# Shaping an antibody interface against an Asp23 family protein

The starting design is an antibody Fv, with a heavy chain (HC) and a light chain (LC), set against helices and loops of an Asp23 family protein from Anoxybacillus. All structures and binding effects here come from computation, not experiment.

Target sequence: MRRYDAACATVATVVMMCLKERLEVVSEESTVDVQFRGLDRCTVTIALVMKSSAPVVSVCKEVQKEIVEEIRILTPFIVEHVHLIVKKLILEKTNA

Starting design: VH: EVQLVESGGGLVQPDGSLRLSCAVSGYSSYDFYSDNWIRQTPGKGLEWVASVNGVGQTNYNPSVKGRITISRDGSKNTFYLQMNSLRAEDTAVYYCAKFELIDFIWLSGVWGQGTLVTVSS VL: DIQLTQSPSSLSASVGDRVTITCRASKSIRLKGINHLNWYQQKPGRAPKLLIYAASNLQSGVPSRFSGSGSGTHFTLTISSLQPEDFATYYCQQSLGRKFTFGQGTKVEIK

Backbone model:
Amino acid sequence: MRRYDAACATVATVVMMCLKERLEVVSEESTVDVQFRGLDRCTVTIALVMKSSAPVVSVCKEVQKEIVEEIRILTPFIVEHVHLIVKKLILEKTNA
Amino acid sequence: EVQLVESGGGLVQPDGSLRLSCAVSGYSSYDFYSDNWIRQTPGKGLEWVASVNGVGQTNYNPSVKGRITISRDGSKNTFYLQMNSLRAEDTAVYYCAKFELIDFIWLSGVWGQGTLVTVSS
Amino acid sequence: DIQLTQSPSSLSASVGDRVTITCRASKSIRLKGINHLNWYQQKPGRAPKLLIYAASNLQSGVPSRFSGSGSGTHFTLTISSLQPEDFATYYCQQSLGRKFTFGQGTKVEIK
Repeated sequence: MRRYDAACATVATVVMMCLKERLEVVSEESTVDVQFRGLDRCTVTIALVMKSSAPVVSVCKEVQKEIVEEIRILTPFIVEHVHLIVKKLILEKTNA
Repeated sequence: EVQLVESGGGLVQPDGSLRLSCAVSGYSSYDFYSDNWIRQTPGKGLEWVASVNGVGQTNYNPSVKGRITISRDGSKNTFYLQMNSLRAEDTAVYYCAKFELIDFIWLSGVWGQGTLVTVSS
Repeated sequence: DIQLTQSPSSLSASVGDRVTITCRASKSIRLKGINHLNWYQQKPGRAPKLLIYAASNLQSGVPSRFSGSGSGTHFTLTISSLQPEDFATYYCQQSLGRKFTFGQGTKVEIK
């Protein structure tokens, strides 16, 4: 239990770091689920909230690649799959 | 306390083989770790050689790939460095070290005292 | 591969001196706000001892005269007031991607 929860939290933290760097993504409204197969392999499922102006397909491809690479770099785990679900597009106009 | 003790060093002829052992004892509070071999020569300093983590994933320095294998026994109390086709440049003190992942950085506060491998040439 | 170059290779200093050692990485070792650089001290005949991790964090039990700074590709270890027990060789080490690299070392001799 403690190891599994720590492993999931570790992976989810890296995923959130990747999402926070993307201007096209509203990371605070996006959610991340991590499921392990065995001790070191995982599938990441992300419900993304994105800005409506974003080039959705290309941004999603870049995000998937970055997540796989950075989990490999920053953690002892290997991502087998990254599933991205665009949950919502926001008409984000910061008209202060 | 975690303690590491190397053994198996000695004199070996070029193109020979040698197996180093690292006995691991004690308690660790950290969830994620790797067991590592690091070698040191008088002129070149410290060089990381190989690692194996808690789930058996291995990594190697490119300079030794194909000749050197790291492994761990099933109890995880001992890990090994099998060295084949030894060359004069493999002459070094070999340390075992436990690296732990803390706040996304790999660091080691626990090292063995080293075992000397000498490849005669 | 990421190479680490330390400067100077050796130095001599008096007790009480401020000593500065630099480490330059061939590529940035900062990722997601974390600098993957550690500093070790090694005395003759002994295993290395961790001093500083993640560029600037002092390991437990290490005297406060040791400090680390820098980011990305340029890092510094400083000993604010050199003591006789600081005679040693100092190594920087990067741990990005679990392929560890050490600098060539800096030998500090006390006169």

Residues are numbered sequentially along each chain, and those without an HC or LC prefix belong to the target.

HC F104 lies against the helical residues T10, T13, V14 and M17, while HC F32 touches A6, A7, P76 and F77. HC V55 meets L39 and D40, and HC W106 meets P76. LC L31 rests on I73 and L74, LC K32 forms salt bridges with E21 and E66, and LC R98 hydrogen-bonds to the R72 backbone. This is the first working design, the best so far, on which swaps are made.

## Design 1

Do HC D31→S, HC F104→Y and LC G97→S together favour or disfavour predicted binding? They strongly disfavour it, and are dropped.

The model cannot place this variant reliably. HC D31 and LC G97 only graze the target beforehand, whereas HC F104 covers a largely nonpolar patch. Tyrosine may bring a hydroxyl that is costly to bury there, but the three swaps cannot be separated.

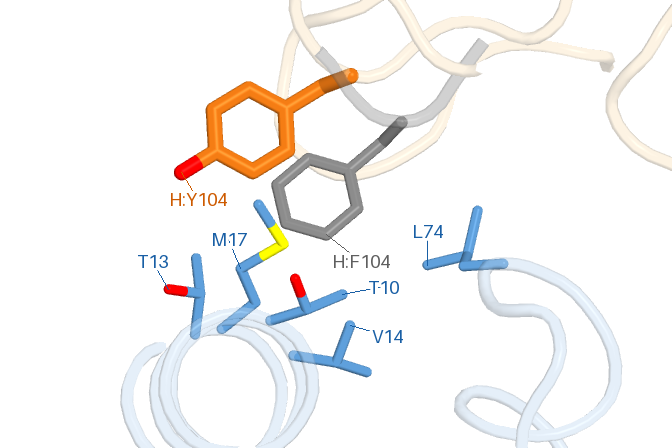
HC F104→Y is overlaid near T10, T13, V14 and M17, with the old side chain gray, the new one orange and target residues blue. Throughout, dashed lines are the polar contacts of just the one model drawn; the text goes by what most predictions agree on, which may be fewer bonds.

## Design 2

Up, down or flat: where does HC N53→I send predicted binding? Sharply up, and this becomes the working design.

In CDR-H2, the asparagine has no lasting contact, while isoleucine settles against P76. A branched hydrocarbon suits proline's nonpolar ring, which probably explains the gain. HC F32 gives up P76, but HC Q57 now touches I78 and hydrogen-bonds to the P76 backbone.

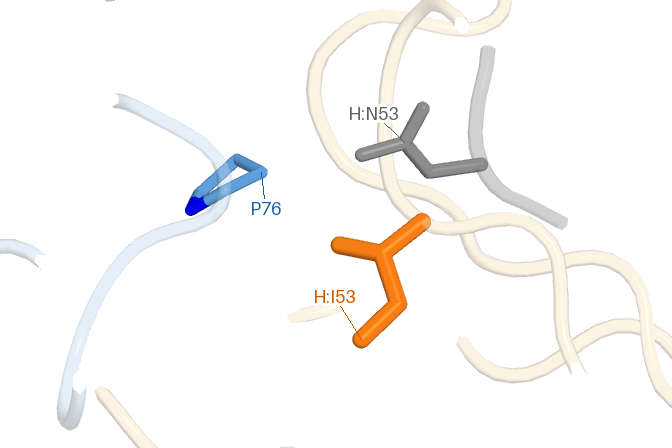
HC N53→I is shown beside P76.

## Design 3

Consider LC K32→R, LC L96→Y and LC R98→H. Do they raise, lower or preserve predicted binding? They raise it, and all three carry forward.

LC R32 keeps the lysine's salt bridges to E21, E66 and E70. LC Y96 touches I73, as the leucine does. LC H98 retains backbone hydrogen bonds to R72 and T75, loses one to F77, and leans on T75 instead of R72. Less positive charge near R72 might help, but these similar contacts do not single out a cause.

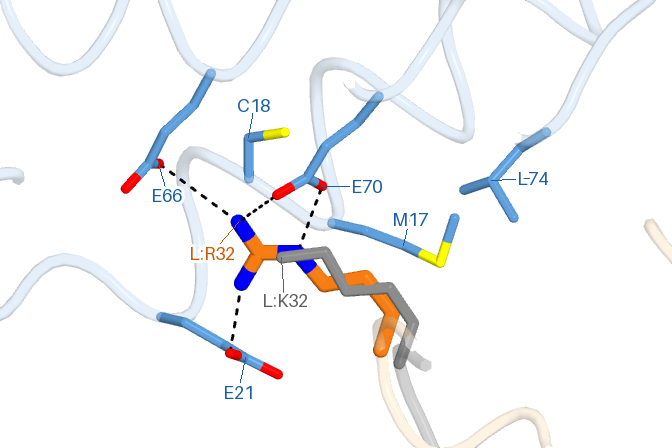
LC K32→R is shown with M17, C18, E21, E66 and E70.

## Design 4

Do HC F32→W, LC R32→N and LC H98→E strengthen or weaken the modelled complex? They weaken it, so the working design stands.

The tryptophan keeps A6, T10 and F77 and adds P76. LC N32 trades three salt bridges for a hydrogen bond to E70, and LC E98 only brushes R72. Glutamate cannot normally donate hydrogen bonds to backbone carbonyls as histidine can. The light-chain losses plausibly outweigh the added packing.

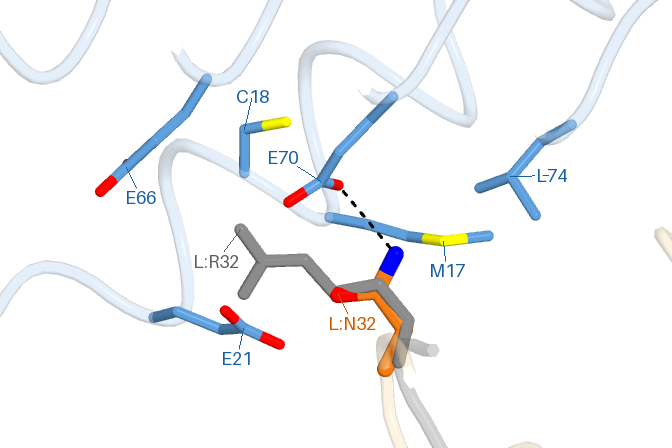
LC R32→N is shown with M17, E21, E66 and E70.

## Design 5

True or false: LC R32→L weakens predicted binding. False; it barely shifts, and the arginine stays.

All three salt bridges disappear, and HC F104 loses T10 and M17, but leucine nestles against M17, E21, E70 and L74. Nonpolar packing may compensate, since exposed salt bridges often earn little once the cost of shedding water is paid. Lost charge alone is therefore an unlikely explanation for design 4.

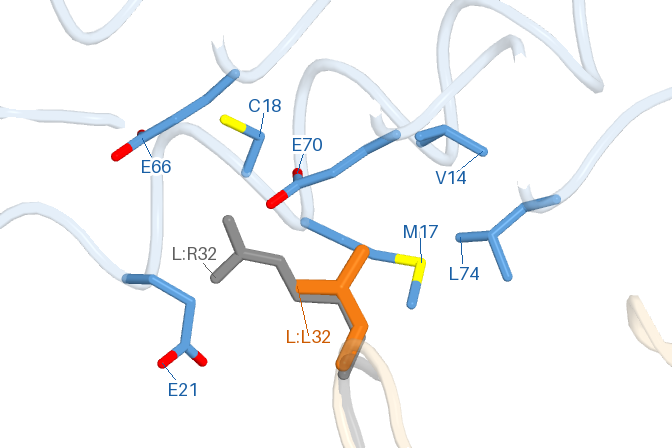
LC R32→L is shown with M17, E21, E66, E70 and L74.

## Design 6

Is predicted binding favoured or disfavoured by HC F104→H, LC Y96→L and LC G97→N? It is heavily disfavoured, and none is kept.

The binder shifts. HC F104 spans T10, T13, V14, M17, L74 and T75; the histidine keeps only M17 and hydrogen-bonds to E21 and E70. LC L96 still touches I73 and LC N97 gains a backbone bond to it, but HC F32 leaves A6 and F77. The new polar contacts seem a poor exchange for broad nonpolar packing.

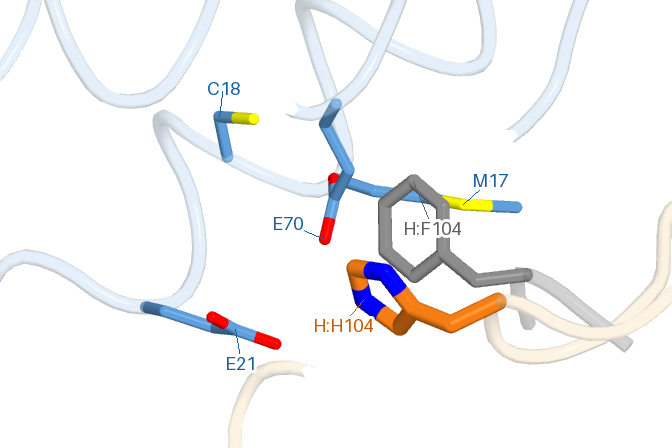
HC F104→H is overlaid near M17, C18, E21 and E70.

## Design 7

Does predicted binding go up, go down or stay flat with HC L101→F? It goes far down, so the leucine remains.

This CDR-H3 position touches P76, and phenylalanine extends its reach to L74 and T75. However, HC F32 loses A6 and T10, and HC F104 loses M17. The larger ring appears to gain local contact by pushing its neighbours off the helix.

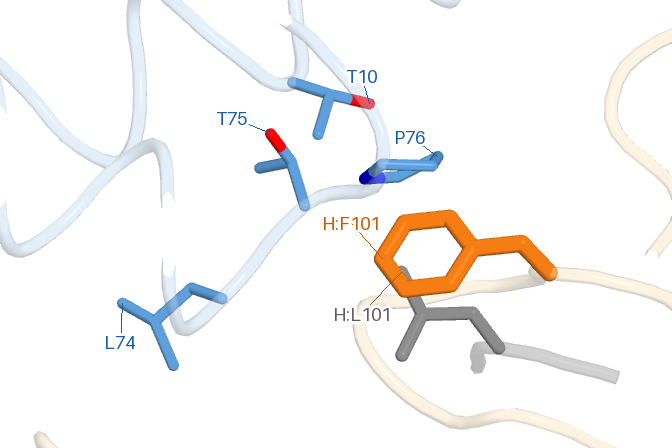
HC L101→F is shown with T10, L74, T75 and P76.

## Design 8

Take HC G54→N, HC F104→Y and LC R32→G. Is predicted binding raised, lowered or preserved? It is greatly lowered, and the swaps are discarded.

No dependable pose emerges. Asparagine adds bulk where HC G54 skims P76, tyrosine again brings a hydroxyl to the nonpolar patch, and LC G32 can offer neither arginine's salt bridges nor leucine's packing. Any of these could contribute.

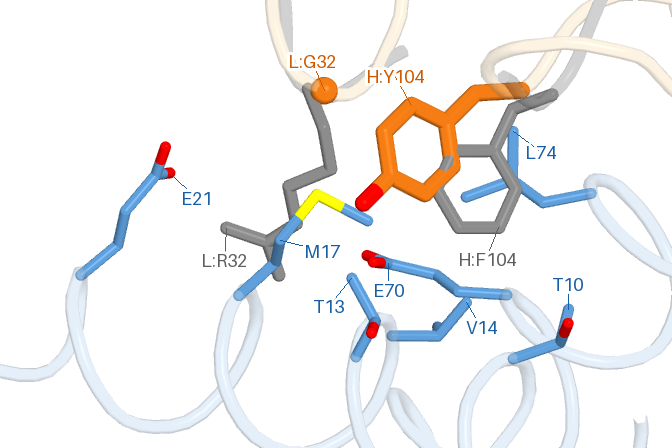
HC F104→Y and LC R32→G are overlaid near T10, V14, M17, E21 and E70.

## Design 9

Is the modelled complex stronger or weaker with HC Y33→M, HC L101→S and HC F104→L? Weaker, and the working design is unchanged.

HC position 33 makes no regular contact either way. HC S101 gives up P76 and just reaches L74. HC L104 holds V14, M17 and L74 but loses T10, T13 and T75. Both smaller side chains cover less of the target, a likely source of the decline, even though HC W106 regains P76.

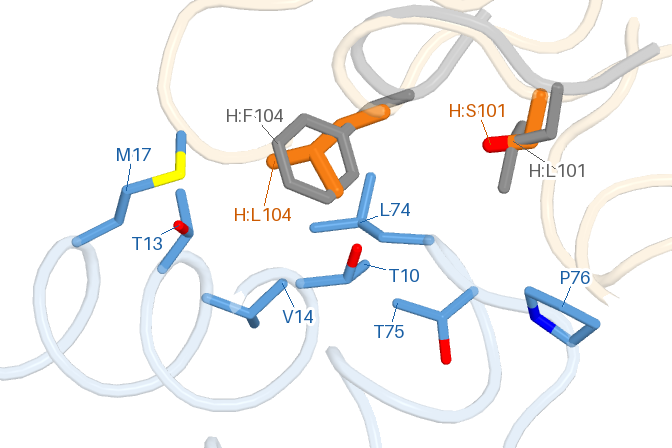
HC F104→L and HC L101→S are shown with T10, V14, M17, L74 and P76.

## Design 10

True or false: HC G54→Q with HC F104→S makes a weaker predicted binder. True, by a wide margin, so neither carries forward.

The model finds no convincing placement. Serine is too small and polar to replace the ring across V14, M17 and L74, and glutamine could crowd the space by P76. Either may be responsible.

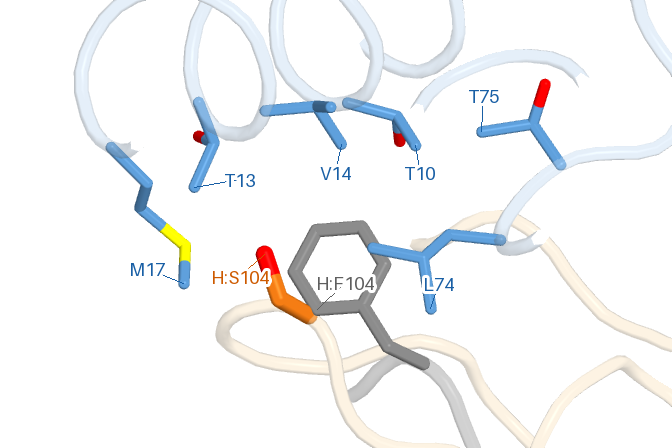
HC F104→S is shown with T10, T13, V14, M17, L74 and T75.

## Design 11

Do HC Q57→R and LC H36→L favour or disfavour predicted binding? They favour it, giving a new working design.

By this stage HC Q57 has no persistent contact. Arginine hydrogen-bonds to the backbone of R72 and T75 and lies along I78, despite the nearby positive charge of R72. In CDR-L1, leucine turns a glancing touch on L74 into nonpolar packing. Both swaps look useful, though their shares are unknown.

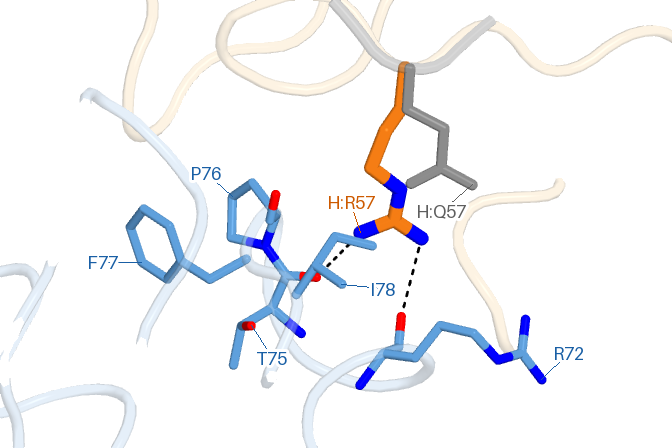
HC Q57→R is shown with R72, T75, P76, F77 and I78.

## Design 12

Up, down or flat: what happens to predicted binding with HC R57→L and LC L31→R? Steeply down, and both are set aside.

The binder changes position. HC L57 touches D40, P76 and F77, but its side chain cannot make arginine's hydrogen bonds. LC R31 gains a salt bridge with E70 and keeps I73, yet loses L74. HC D31 also loses its salt bridge with R3. Removing two holds on the R72–T75 stretch may be what lets the binder slide.

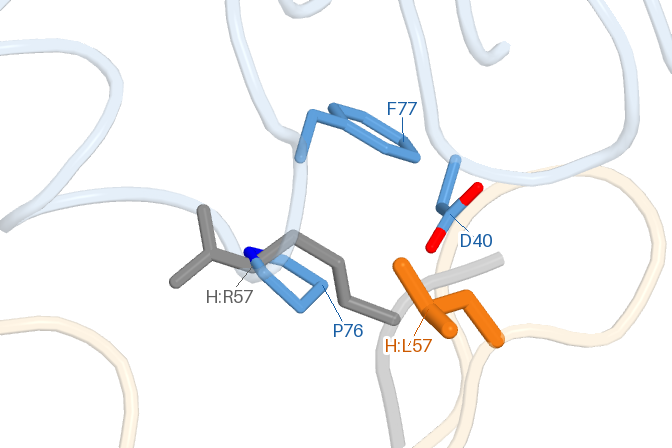
HC R57→L is overlaid near D40, P76 and F77.

## Design 13

Consider HC L101→R, LC L31→Y and LC G97→S. Do they raise, lower or preserve predicted binding? They lower it severely and are not kept.

The variant has no reliable pose, so explanations are tentative. Arginine brings charge to the nonpolar P76 contact, and tyrosine may crowd the leucine's place against E70, I73 and L74. Serine could strain CDR-L3 where LC G97 now makes a backbone hydrogen bond with I73.

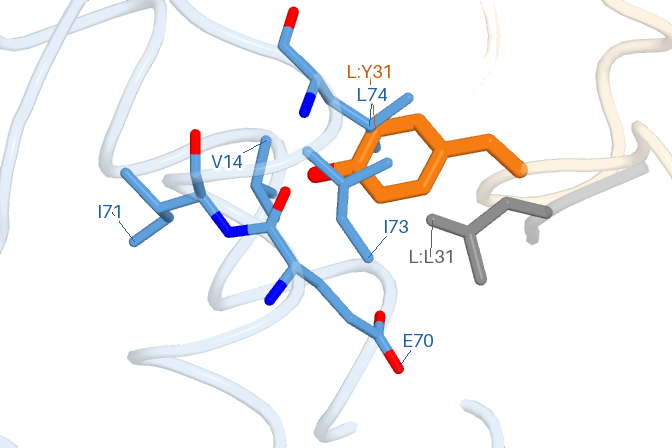
LC L31→Y is overlaid near V14, E70, I73 and L74.

## Design 14

Do HC D31→G, LC I34→F and LC Y96→G strengthen or weaken the modelled complex? They weaken it greatly, so the working design holds.

Its placement becomes uncertain. The glycines remove the side chains that pair with R3 and cover I73, and may also loosen their loops. Phenylalanine adds bulk where LC I34 meets M17. No one swap can be blamed.

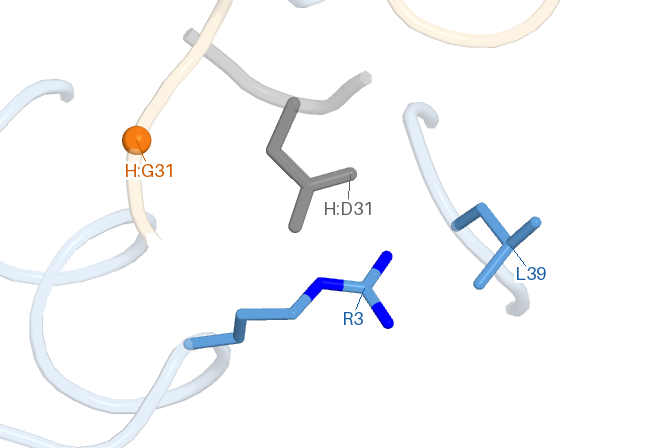
HC D31→G is overlaid near R3 and L39.

## Design 15

True or false: HC L101→V, HC F104→S and LC H98→F reduce predicted binding. True, and drastically; all are dropped.

Here too the model settles on no pose. Valine shortens the reach toward P76, and serine removes the ring from the nonpolar patch. Phenylalanine has no side-chain donor for the R72, I73 and T75 backbone that LC H98 engages. Several holds probably suffer at once.

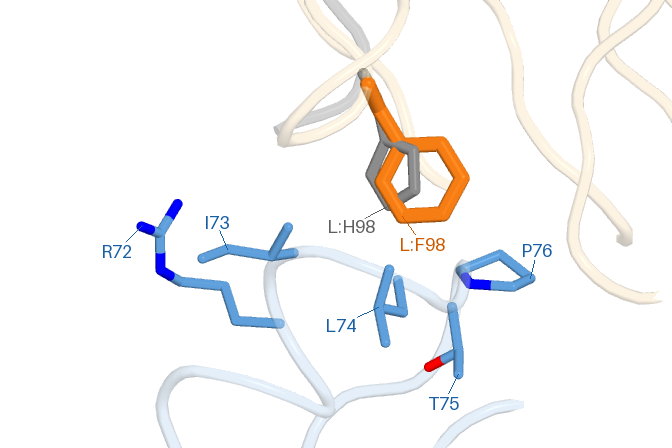
LC H98→F is shown with R72, I73, L74, T75 and P76.

## Design 16

Do HC D31→P and LC K99→H favour or disfavour predicted binding? Neither, it seems, and the working design stays.

Proline gives up the R3 salt bridge and touches F77 instead. LC position 99 has no sustained contact before or after. The R3 pairing thus looks replaceable, perhaps because the new packing offsets its loss.

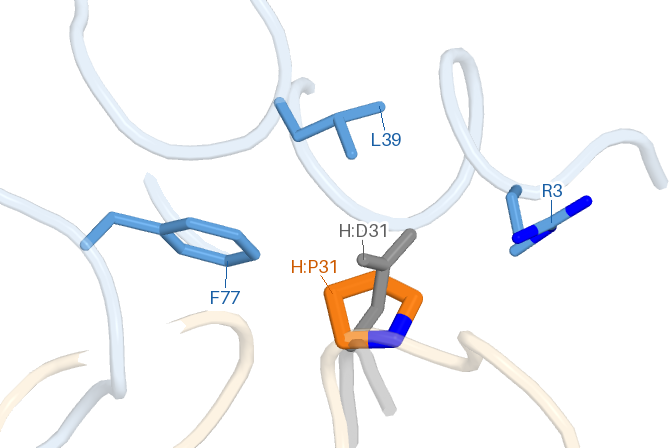
HC D31→P is shown with R3, L39 and F77.

## Design 17

Up, down or flat: how does LC H98→Y move predicted binding? Far down, and the histidine is retained.

Tyrosine keeps the backbone hydrogen bonds to R72 and T75 but loses the one to I73, and its packing moves from L74 to R72. These modest changes do not fully explain so large a drop. The longer, rigid side chain may fit this backbone less well.

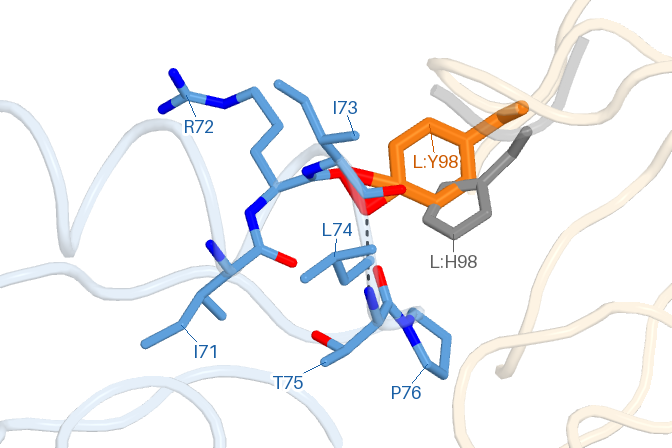
LC H98→Y is shown with R72, I73, L74, T75 and P76.

## What the predictions favour

The best overall is design 11, predicted to bind far better than the start and modelled with a confident interface. It carries HC N53→I, HC Q57→R, LC K32→R, LC H36→L, LC L96→Y and LC R98→H.

Final design: VH: EVQLVESGGGLVQPDGSLRLSCAVSGYSSYDFYSDNWIRQTPGKGLEWVASVIGVGRTNYNPSVKGRITISRDGSKNTFYLQMNSLRAEDTAVYYCAKFELIDFIWLSGVWGQGTLVTVSS VL: DIQLTQSPSSLSASVGDRVTITCRASKSIRLRGINLLNWYQQKPGRAPKLLIYAASNLQSGVPSRFSGSGSGTHFTLTISSLQPEDFATYYCQQSYGHKFTFGQGTKVEIK

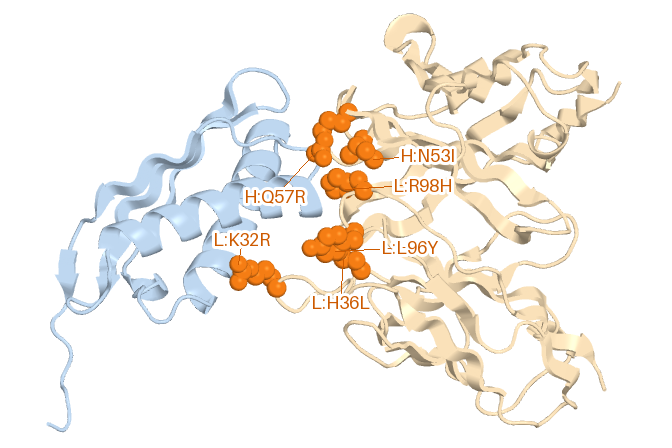
The final complex shows the target in pale blue, the binder in pale orange and the side chains changed from the start as orange spheres.

The predictions favour well-fitted nonpolar side chains across the helical face and the I73–P76 stretch. HC F104 covers the T10–M17 patch, with HC F32 alongside on A6, A7 and F77. Every design that replaces HC F104 fares worse, though each includes other swaps. At P76, isoleucine at HC 53 gives the clearest single gain, with leucine beside it at HC 101. LC L31, LC L36 and LC Y96 cover I73 and L74.

The backbone from R72 to T75 is best met by hydrogen-bond donors, as in HC R57 and LC H98, with LC G97 adding a backbone bond. Charge pairing looks more negotiable: LC 32 accepts arginine or leucine, and HC D31 appears replaceable by proline.

The modelled results argue against phenylalanine at HC 101 and tyrosine at LC 98, each costly on its own. Less directly, they also argue against small or polar side chains at HC 104, and against any new contact that pulls the binder off its nonpolar footing.